The target is a YtkA-like domain-containing protein from the Bacteria candidate phyla. Its binding site is built mostly from loops, with a methionine-rich surface bordered by charged side chains, and the binder is a helical miniprotein of 65 residues.

Target sequence: MRAALLGLGLLAVGCSPPAPQAVAVDVSCVPESRPLRRLCTVRITDRQTGAAVRGATVTLHADMPSMPMAHSVPPAPAAPGAEPGVYRGVVELEMRGRWVVAVRIAGPVNDQVTHTIDIE

Starting binder: DLEQLRRYHRFFRLFHIWMRYLRRQIRQATSEAELAALRQARRDAQEEHRRNVRWYREFLRENFQ

Structure prediction before any mutation:
């Protein structure tokens, strides 16, 4: 077991990002009817097979990172649509500015991703 | 819109409270990493506040001018 000088390879190893999640999650949020009302579309697919992930419970948790104590936006559900693996929900934001939507996914898979919205 | 006016006023009050909290945390920070994160949070809050003051003034002009 000659692990001596293999430490040279370790010297080149920075901190690796976390392992990829089991699913790929694509999030888009667009204005609907009013600038503060956002329709968020969440597409969840199995990263290895590309298959749609159905039956997930998806919730949207919006907060302003600049003032985390200032807003208590209730979590909004993202309900499954006609297209498998696609979930849609509406977030009513309180103010213009920068918001982060935490997309929490539970059920067949468990994951969390974030999506940033800046309302000018 | 009176609802939007109330939201602005509540937001400004909470900003003041948040700044007082951050100032306290900065005084109590014990590491450079903690201090840097707190100062960044303060800068982010101040920048957002400046945007909100500008938007509030626009709102007043459009609705109460």
């Amino acid at each position: 077991m000659r692990a001596a000088l293999l430490g040279l390879g370790l010297l080149a190893v920075g901190c690796s990002p976390p392992a990829p999640q089991a699913v790929a999650v694509d999030v888009s949020c667009v204005p609907e009817s009013r600038p503060l009302r956002r329709l968020c579309t969440v597409r969840i697919t199995d990263r290895q097979t590309g298959a749609a992930v159905r039956g997930a419970t998806v919730t949207l948790h919006a907060d302003m990172p600049s003032m985390p104590m200032a807003h208590s936006v209730p979590p909004a559900p993202a309900a499954p649509g006609a297209e498998p693996g696609v979930y849609r929900g509406v977030v009513e934001l309180e103010m213009r500015g920068r918001w982060v939507v935490a997309v929490r996914i539970a059920g067949p898979v468990n994951d969390q991703v974030t999506h940033t919205i800046d309302i000018e | 819109d009176l609802e939007q006016l109330r939201r602005y006023h509540r937001f400004f009050r909470l900003f003041h409270i948040w700044m007082r909290y951050l100032r306290r945390q900065i005084r109590q920070a014990t590491s450079e990493a903690e201090l840097a994160a707190l100062r960044q949070a303060r800068r982010d809050a101040q920048e957002e506040h400046r945007r909100n003051v500008r938007w509030y003034r626009e709102f007043l002009r459009e609705n109460f001018q």

The binder's first helix lies along the target loop from M64 to S72 and also reaches target E94 and M95. Its second helix faces target R96, G97 and R98, with D118 and E120 nearby. Each variant makes a change to the best design so far, called the parent. All structures here are computed, so every effect on binding is a prediction rather than a measurement.

Would you expect E48->V to loosen this binder's hold on the target? Yes, the predicted hold loosens greatly. In the parent, E48 on the second helix rests against target M64, S66 and G97 and hydrogen-bonds to the backbone of R98. With valine, the binder has no reliable modelled position. A short, branched hydrocarbon cannot make that hydrogen bond and suits a helix less well, and either could contribute.

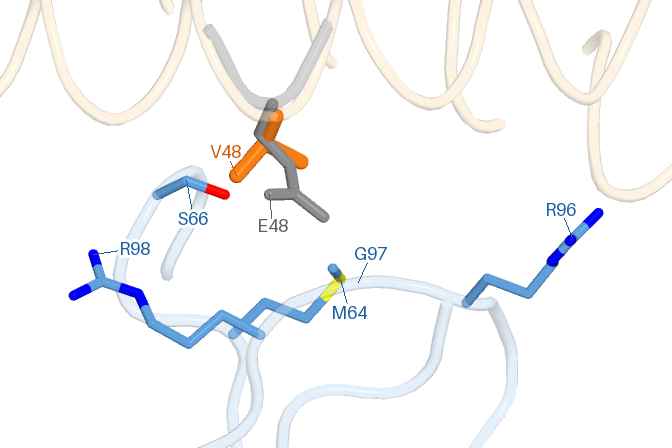
E48->V is laid onto the parent's pose, with the old side chain gray, the new one orange, and target M64, S66, R96, G97 and R98 blue. Each close-up shows one of several predicted models, with close polar atoms joined by dashes; the text goes by what most predictions agree on, which may be fewer bonds.

Could you tell me whether R7->Y improves the binder's predicted affinity? No, predicted affinity drops. Binder R7, on the first helix, only grazes target L36 and E94, whereas tyrosine settles against L36. The added packing does not pay off, perhaps because a positive side chain is more useful beside the acidic E94.

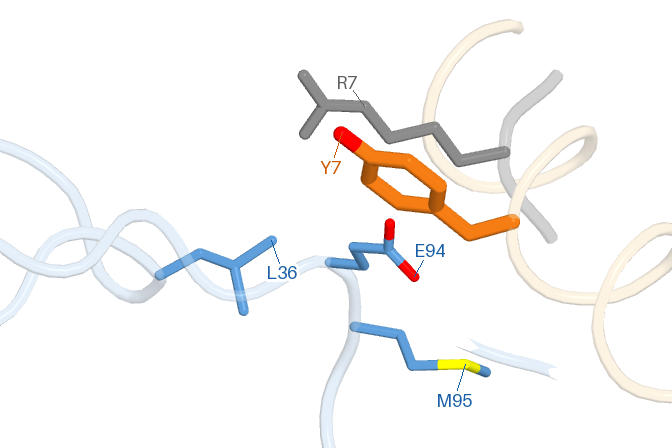
R7->Y is shown with target L36, E94 and M95.

Is R51->P likely to hurt the interaction with the target? Yes, it is predicted to hurt it badly. Binder R51 forms a salt bridge from the second helix to target D118, and the proline variant cannot be placed on the target with confidence. Proline removes the charge and lacks the backbone NH that a helix relies on, so it may also distort the helix.

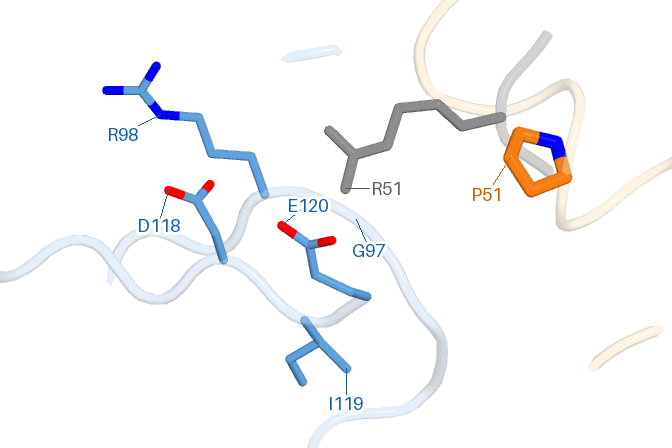
R51->P is shown with target G97, R98, D118, I119 and E120.

Should you prioritize W55->N when choosing which binders to make? No, predicted binding falls steeply. The broad ring of binder W55, on the second helix, covers target R96, G97 and E120. With asparagine, no dependable bound arrangement emerges. Glycine leaves the target backbone open to a flat ring, and a small polar amide probably cannot cover that surface.

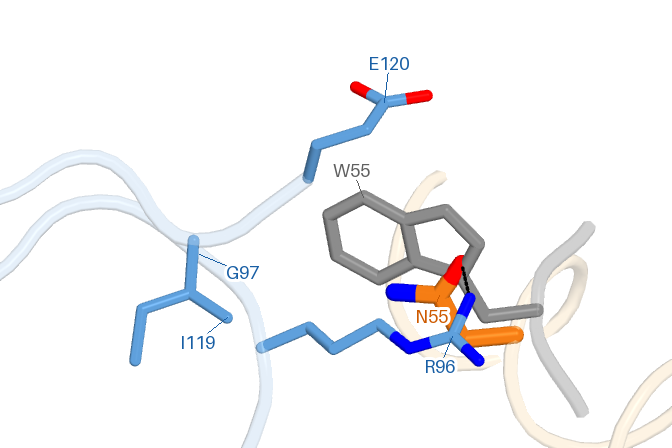
W55->N is shown with target R96, G97, I119 and E120.

Does the F11->M variant weaken or strengthen the modelled association? It is predicted to weaken it. Binder F11, on the first helix, sits among target M64, M67, H71 and M95. Methionine keeps only M67 and M95, although binder R51 gains a salt bridge to target E120. One reading is that a rigid aromatic ring suits these flexible methionines better than another flexible chain does.

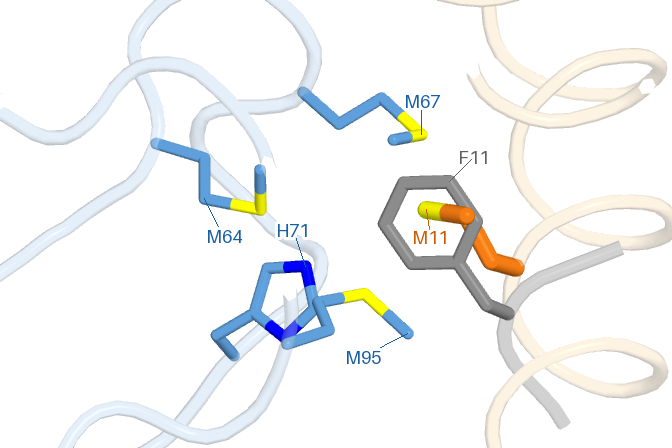
F11->M is shown with target M64, M67, H71 and M95.

Would you expect W55->H to loosen the binder's hold? Yes, the computed hold loosens. Histidine still leans on target R96 but gives up the contacts that tryptophan makes with G97 and E120. Elsewhere, binder Q4 gains a hydrogen bond to the backbone of target E94, and binder R7 comes to rest against the same residue. These gains apparently do not make up for the smaller ring.

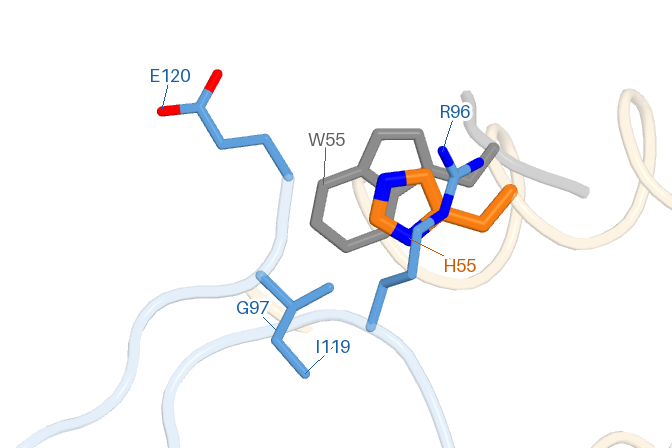
W55->H is shown with target R96, G97, I119 and E120.

Can you say whether F11->Y improves affinity in the model? Yes, predicted affinity improves, and this variant becomes the parent. Tyrosine keeps phenylalanine's contacts with target M67 and M95 and loses those with M64 and H71. Binder R7 now lies against target E94 and hydrogen-bonds to its backbone, while binder R51 adds a salt bridge to target E120.

Methionine at position 11 has the same direct partners and brings the same extra bridge, yet fares worse, so those alone cannot explain the gain. The retained ring, its new hydroxyl or the closer engagement of binder R7 may make the difference.

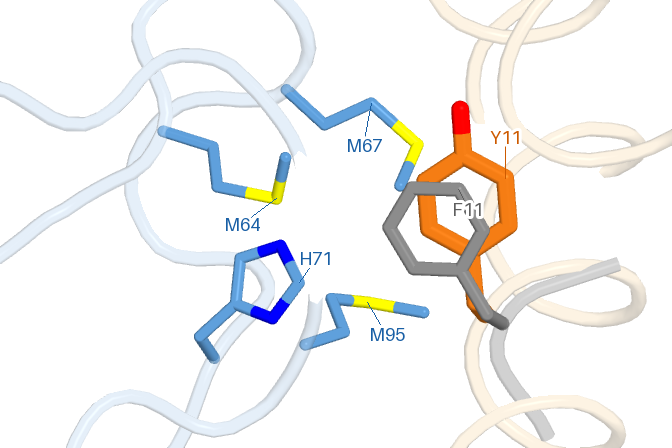
F11->Y is shown with target M64, M67, H71 and M95.

Could you let me know whether R51->E is likely to hurt the interaction? Yes, the predicted damage is large. The parent's R51 pairs with both D118 and E120 of the target, while glutamate finds no lasting partner. Binder W55 also loses touch with target E120. Placing a negative charge beside these acids probably turns attraction into repulsion.

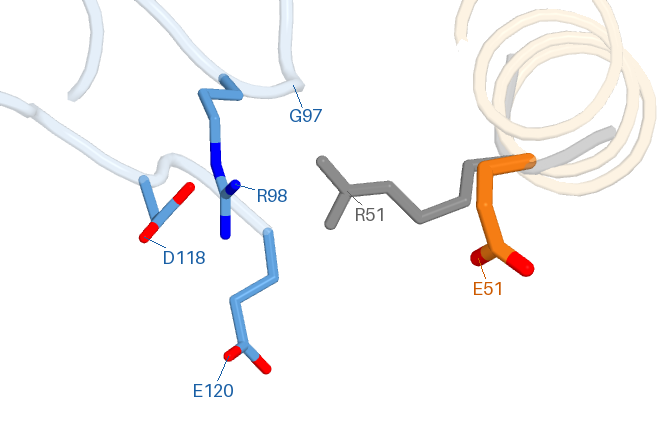
R51->E is shown with target G97, R98, D118 and E120.

Should F15->Y move a binder up your list of designs to make? There is no particular reason, since predicted binding is about the same, and the parent stays. Either ring at this first-helix position touches target M67. The added hydroxyl finds no partner on the target, which fits the lack of effect.

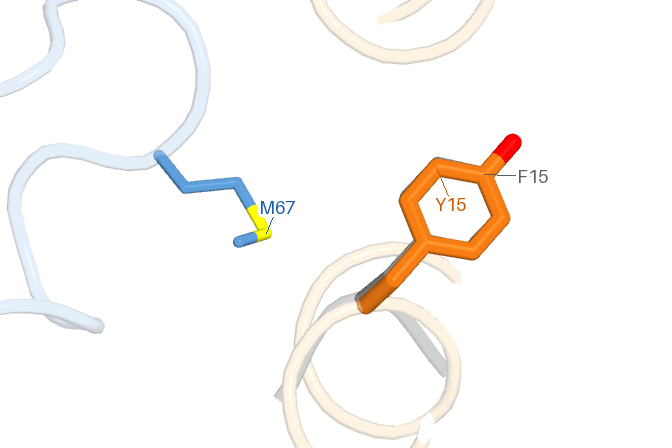
F15->Y is shown with target M67.

Does R7->M weaken or strengthen the association with the target? The computed association weakens. In the current parent, R7 lies against target E94 and hydrogen-bonds to its backbone, whereas methionine touches target M95 instead. Losses spread along the first helix: binder Y8 leaves target M95, binder R10 loses its salt bridge to target E94, and binder F15 leaves target M67. As with tyrosine here, a new nonpolar contact seems a poor exchange for arginine.

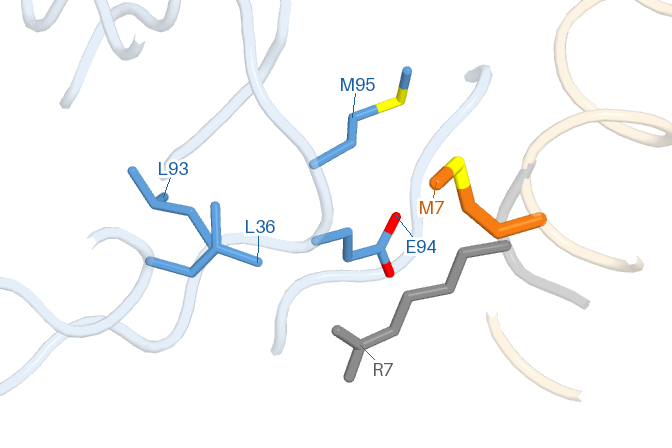
R7->M is shown with target L36, L93, E94 and M95.

Would you expect E48->H to loosen the hold on the target? Yes, it loosens sharply in the prediction. Histidine preserves the packing against target M64 and S66 and even adds a hydrogen bond to S66. However, the bond to the backbone of target R98 disappears, as does the bridge from binder R51 to target D118. Together with the valine result, this suggests that glutamate's bond to the backbone matters more than simply filling the space.

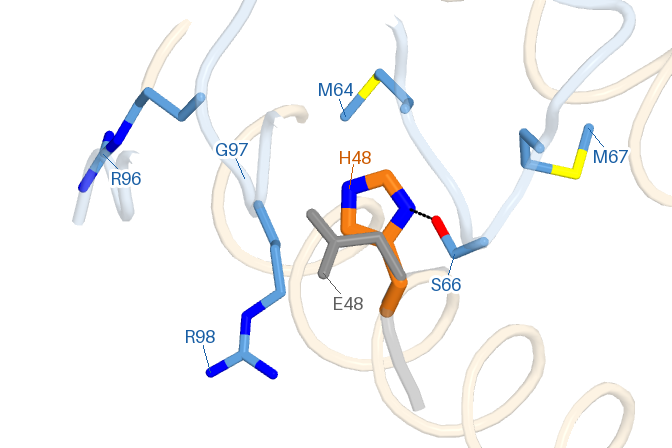
E48->H is shown with target M64, S66, M67, R96, G97 and R98.

Could you tell me whether Q4->M improves the expected affinity? Yes, predicted affinity improves, and the change joins Y11 in the new parent. Binder Q4, near the start of the first helix, hydrogen-bonds to the backbone of target E94. Methionine gives that up and only brushes target L36, E94 and M95. The contacts do not explain the gain, though methionine may suit these partly nonpolar surroundings.

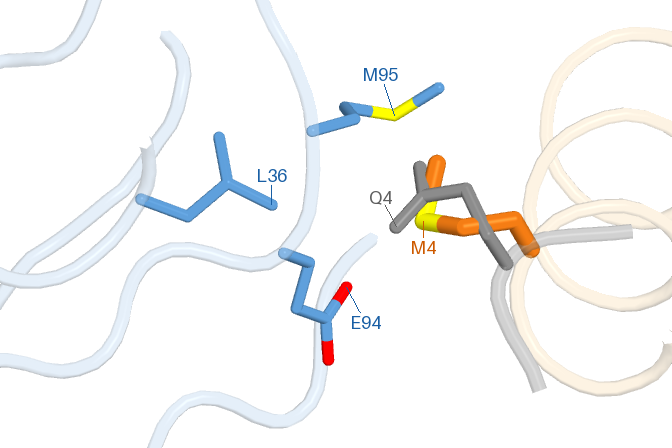
Q4->M is shown with target L36, E94 and M95.

Is R10->Q likely to harm the interaction? Yes, it is predicted to do so. From the first helix, binder R10 links separate target loops through a hydrogen bond to the backbone of A70 and a salt bridge to E94. Glutamine makes no persistent contact, presumably because it is shorter and carries no charge.

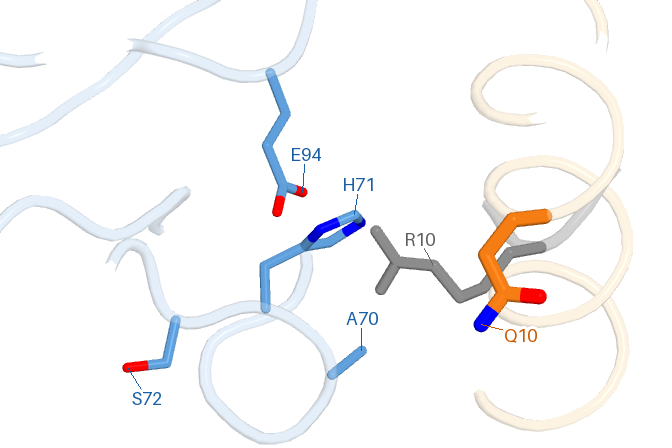
R10->Q is shown with target A70, H71, S72 and E94.

Should you give W55->D priority among binders to make? No, set it aside, because predicted binding falls a long way. Where tryptophan spans target R96, G97 and E120, aspartate leaves the binder's placement uncertain. An acid might seem a good partner for R96, but it offers little surface and would also lie near E120. Asparagine, histidine and aspartate together point to a need for a large ring.

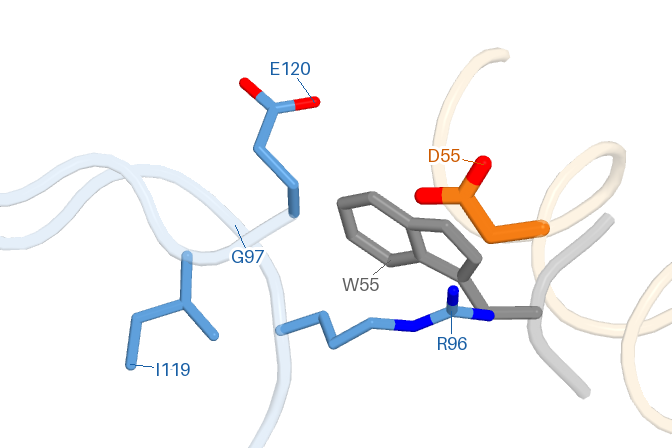
W55->D is shown with target R96, G97, I119 and E120.

Does the Y8->F variant weaken or strengthen the association? It greatly weakens the predicted association. Binder Y8, on the first helix, rests on target M95, and without its hydroxyl the model finds no convincing way to seat the binder. Phenylalanine should be able to pack similarly, so that contact does not account for the loss. The hydroxyl appears to matter, but its role is unclear.

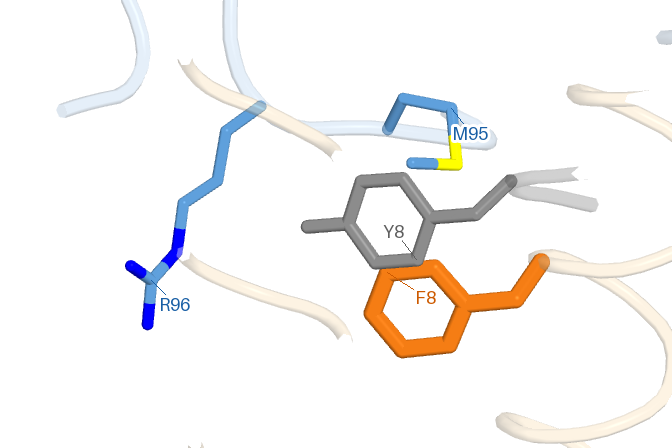
Y8->F is shown with target M95 and R96.

Would you expect L14->R to loosen the binder's hold? No, the predicted hold is essentially unchanged, and the parent keeps its leucine. Both side chains reach from the first helix to target M67 and A70, and arginine adds a hydrogen bond to the A70 backbone. Meanwhile, binder R10 loses its own bond to that backbone, and binder F15 parts from target M67. Arginine's hydrocarbon stem seems to stand in for leucine, with the gains and losses roughly cancelling.

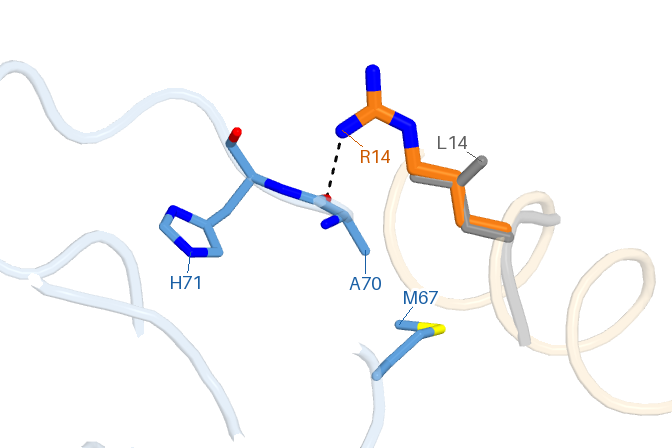
L14->R is shown with target M67, A70 and H71.

Can you say whether N52->Q improves the binder's computed affinity? Yes, predicted affinity improves, and the change is kept. Binder N52, on the second helix, only skims target M95 and R96. Glutamine carries the same amide on a chain one carbon longer, and it hydrogen-bonds to the backbone of R96.

The first helix's contacts shift too. Binder Y11 gains packing against target M64 and S66 and a hydrogen bond to S66. Binder F15 and W18 lose contact with target M67, and W18 gives up its bond to the backbone of target S66. The extra reach is a plausible cause of the gain, perhaps helped by the new fit of Y11.

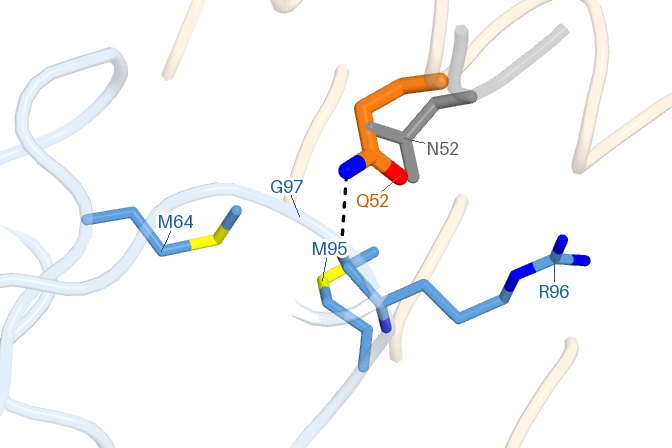
N52->Q is shown with target M64, M95, R96 and G97.

The best design overall is Q4->M/F11->Y/N52->Q. It is predicted to bind far better than the starting design, and its interface is modelled with confidence.

Final binder: DLEMLRRYHRYFRLFHIWMRYLRRQIRQATSEAELAALRQARRDAQEEHRRQVRWYREFLRENFQ

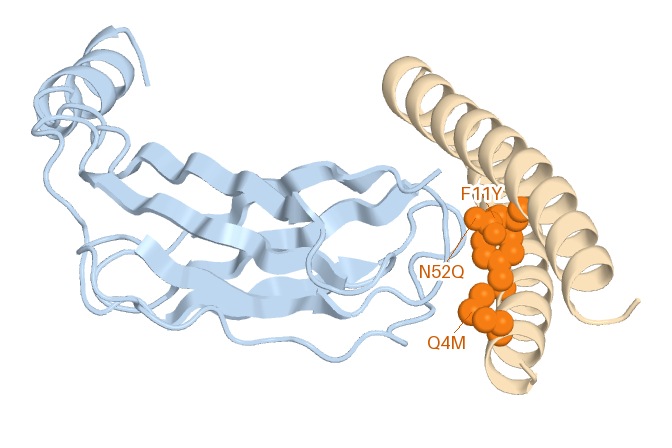
The whole final complex is shown with the target pale blue, the binder pale orange, and the side chains that differ from the start as orange spheres.

On the binder's first helix, the predictions favor aromatic rings against the target's methionines and arginines near its E94. Tyrosine is preferred to phenylalanine at both 8 and 11, with Y8 on target M95 and Y11 among target M64, S66, M67 and M95. Binder R7 engages the backbone of target E94, while binder R10 links that residue's side chain with target A70 and S72. Binder L14 and W18 cover more of the methionine-rich loop, although W18 is never varied. Methionine is favored over glutamine at position 4 despite little contact, and arginine at 14 or tyrosine at 15 is tolerated without benefit.

On the second helix, the predictions favor glutamate at 48 and glutamine at 52 to reach the backbone of target R98 and R96, respectively. They also favor arginine at 51 beside target D118 and E120, and tryptophan at 55 across target R96, G97 and E120. Binder E58 adds a salt bridge to target R96, whose importance is untested. The modelled results argue against proline or an acid at 51, smaller side chains at 55, losing the hydroxyl at 8 or the ring at 11, and replacing the charged side chains at 7, 10 and 48, even when the replacement makes a new contact of its own.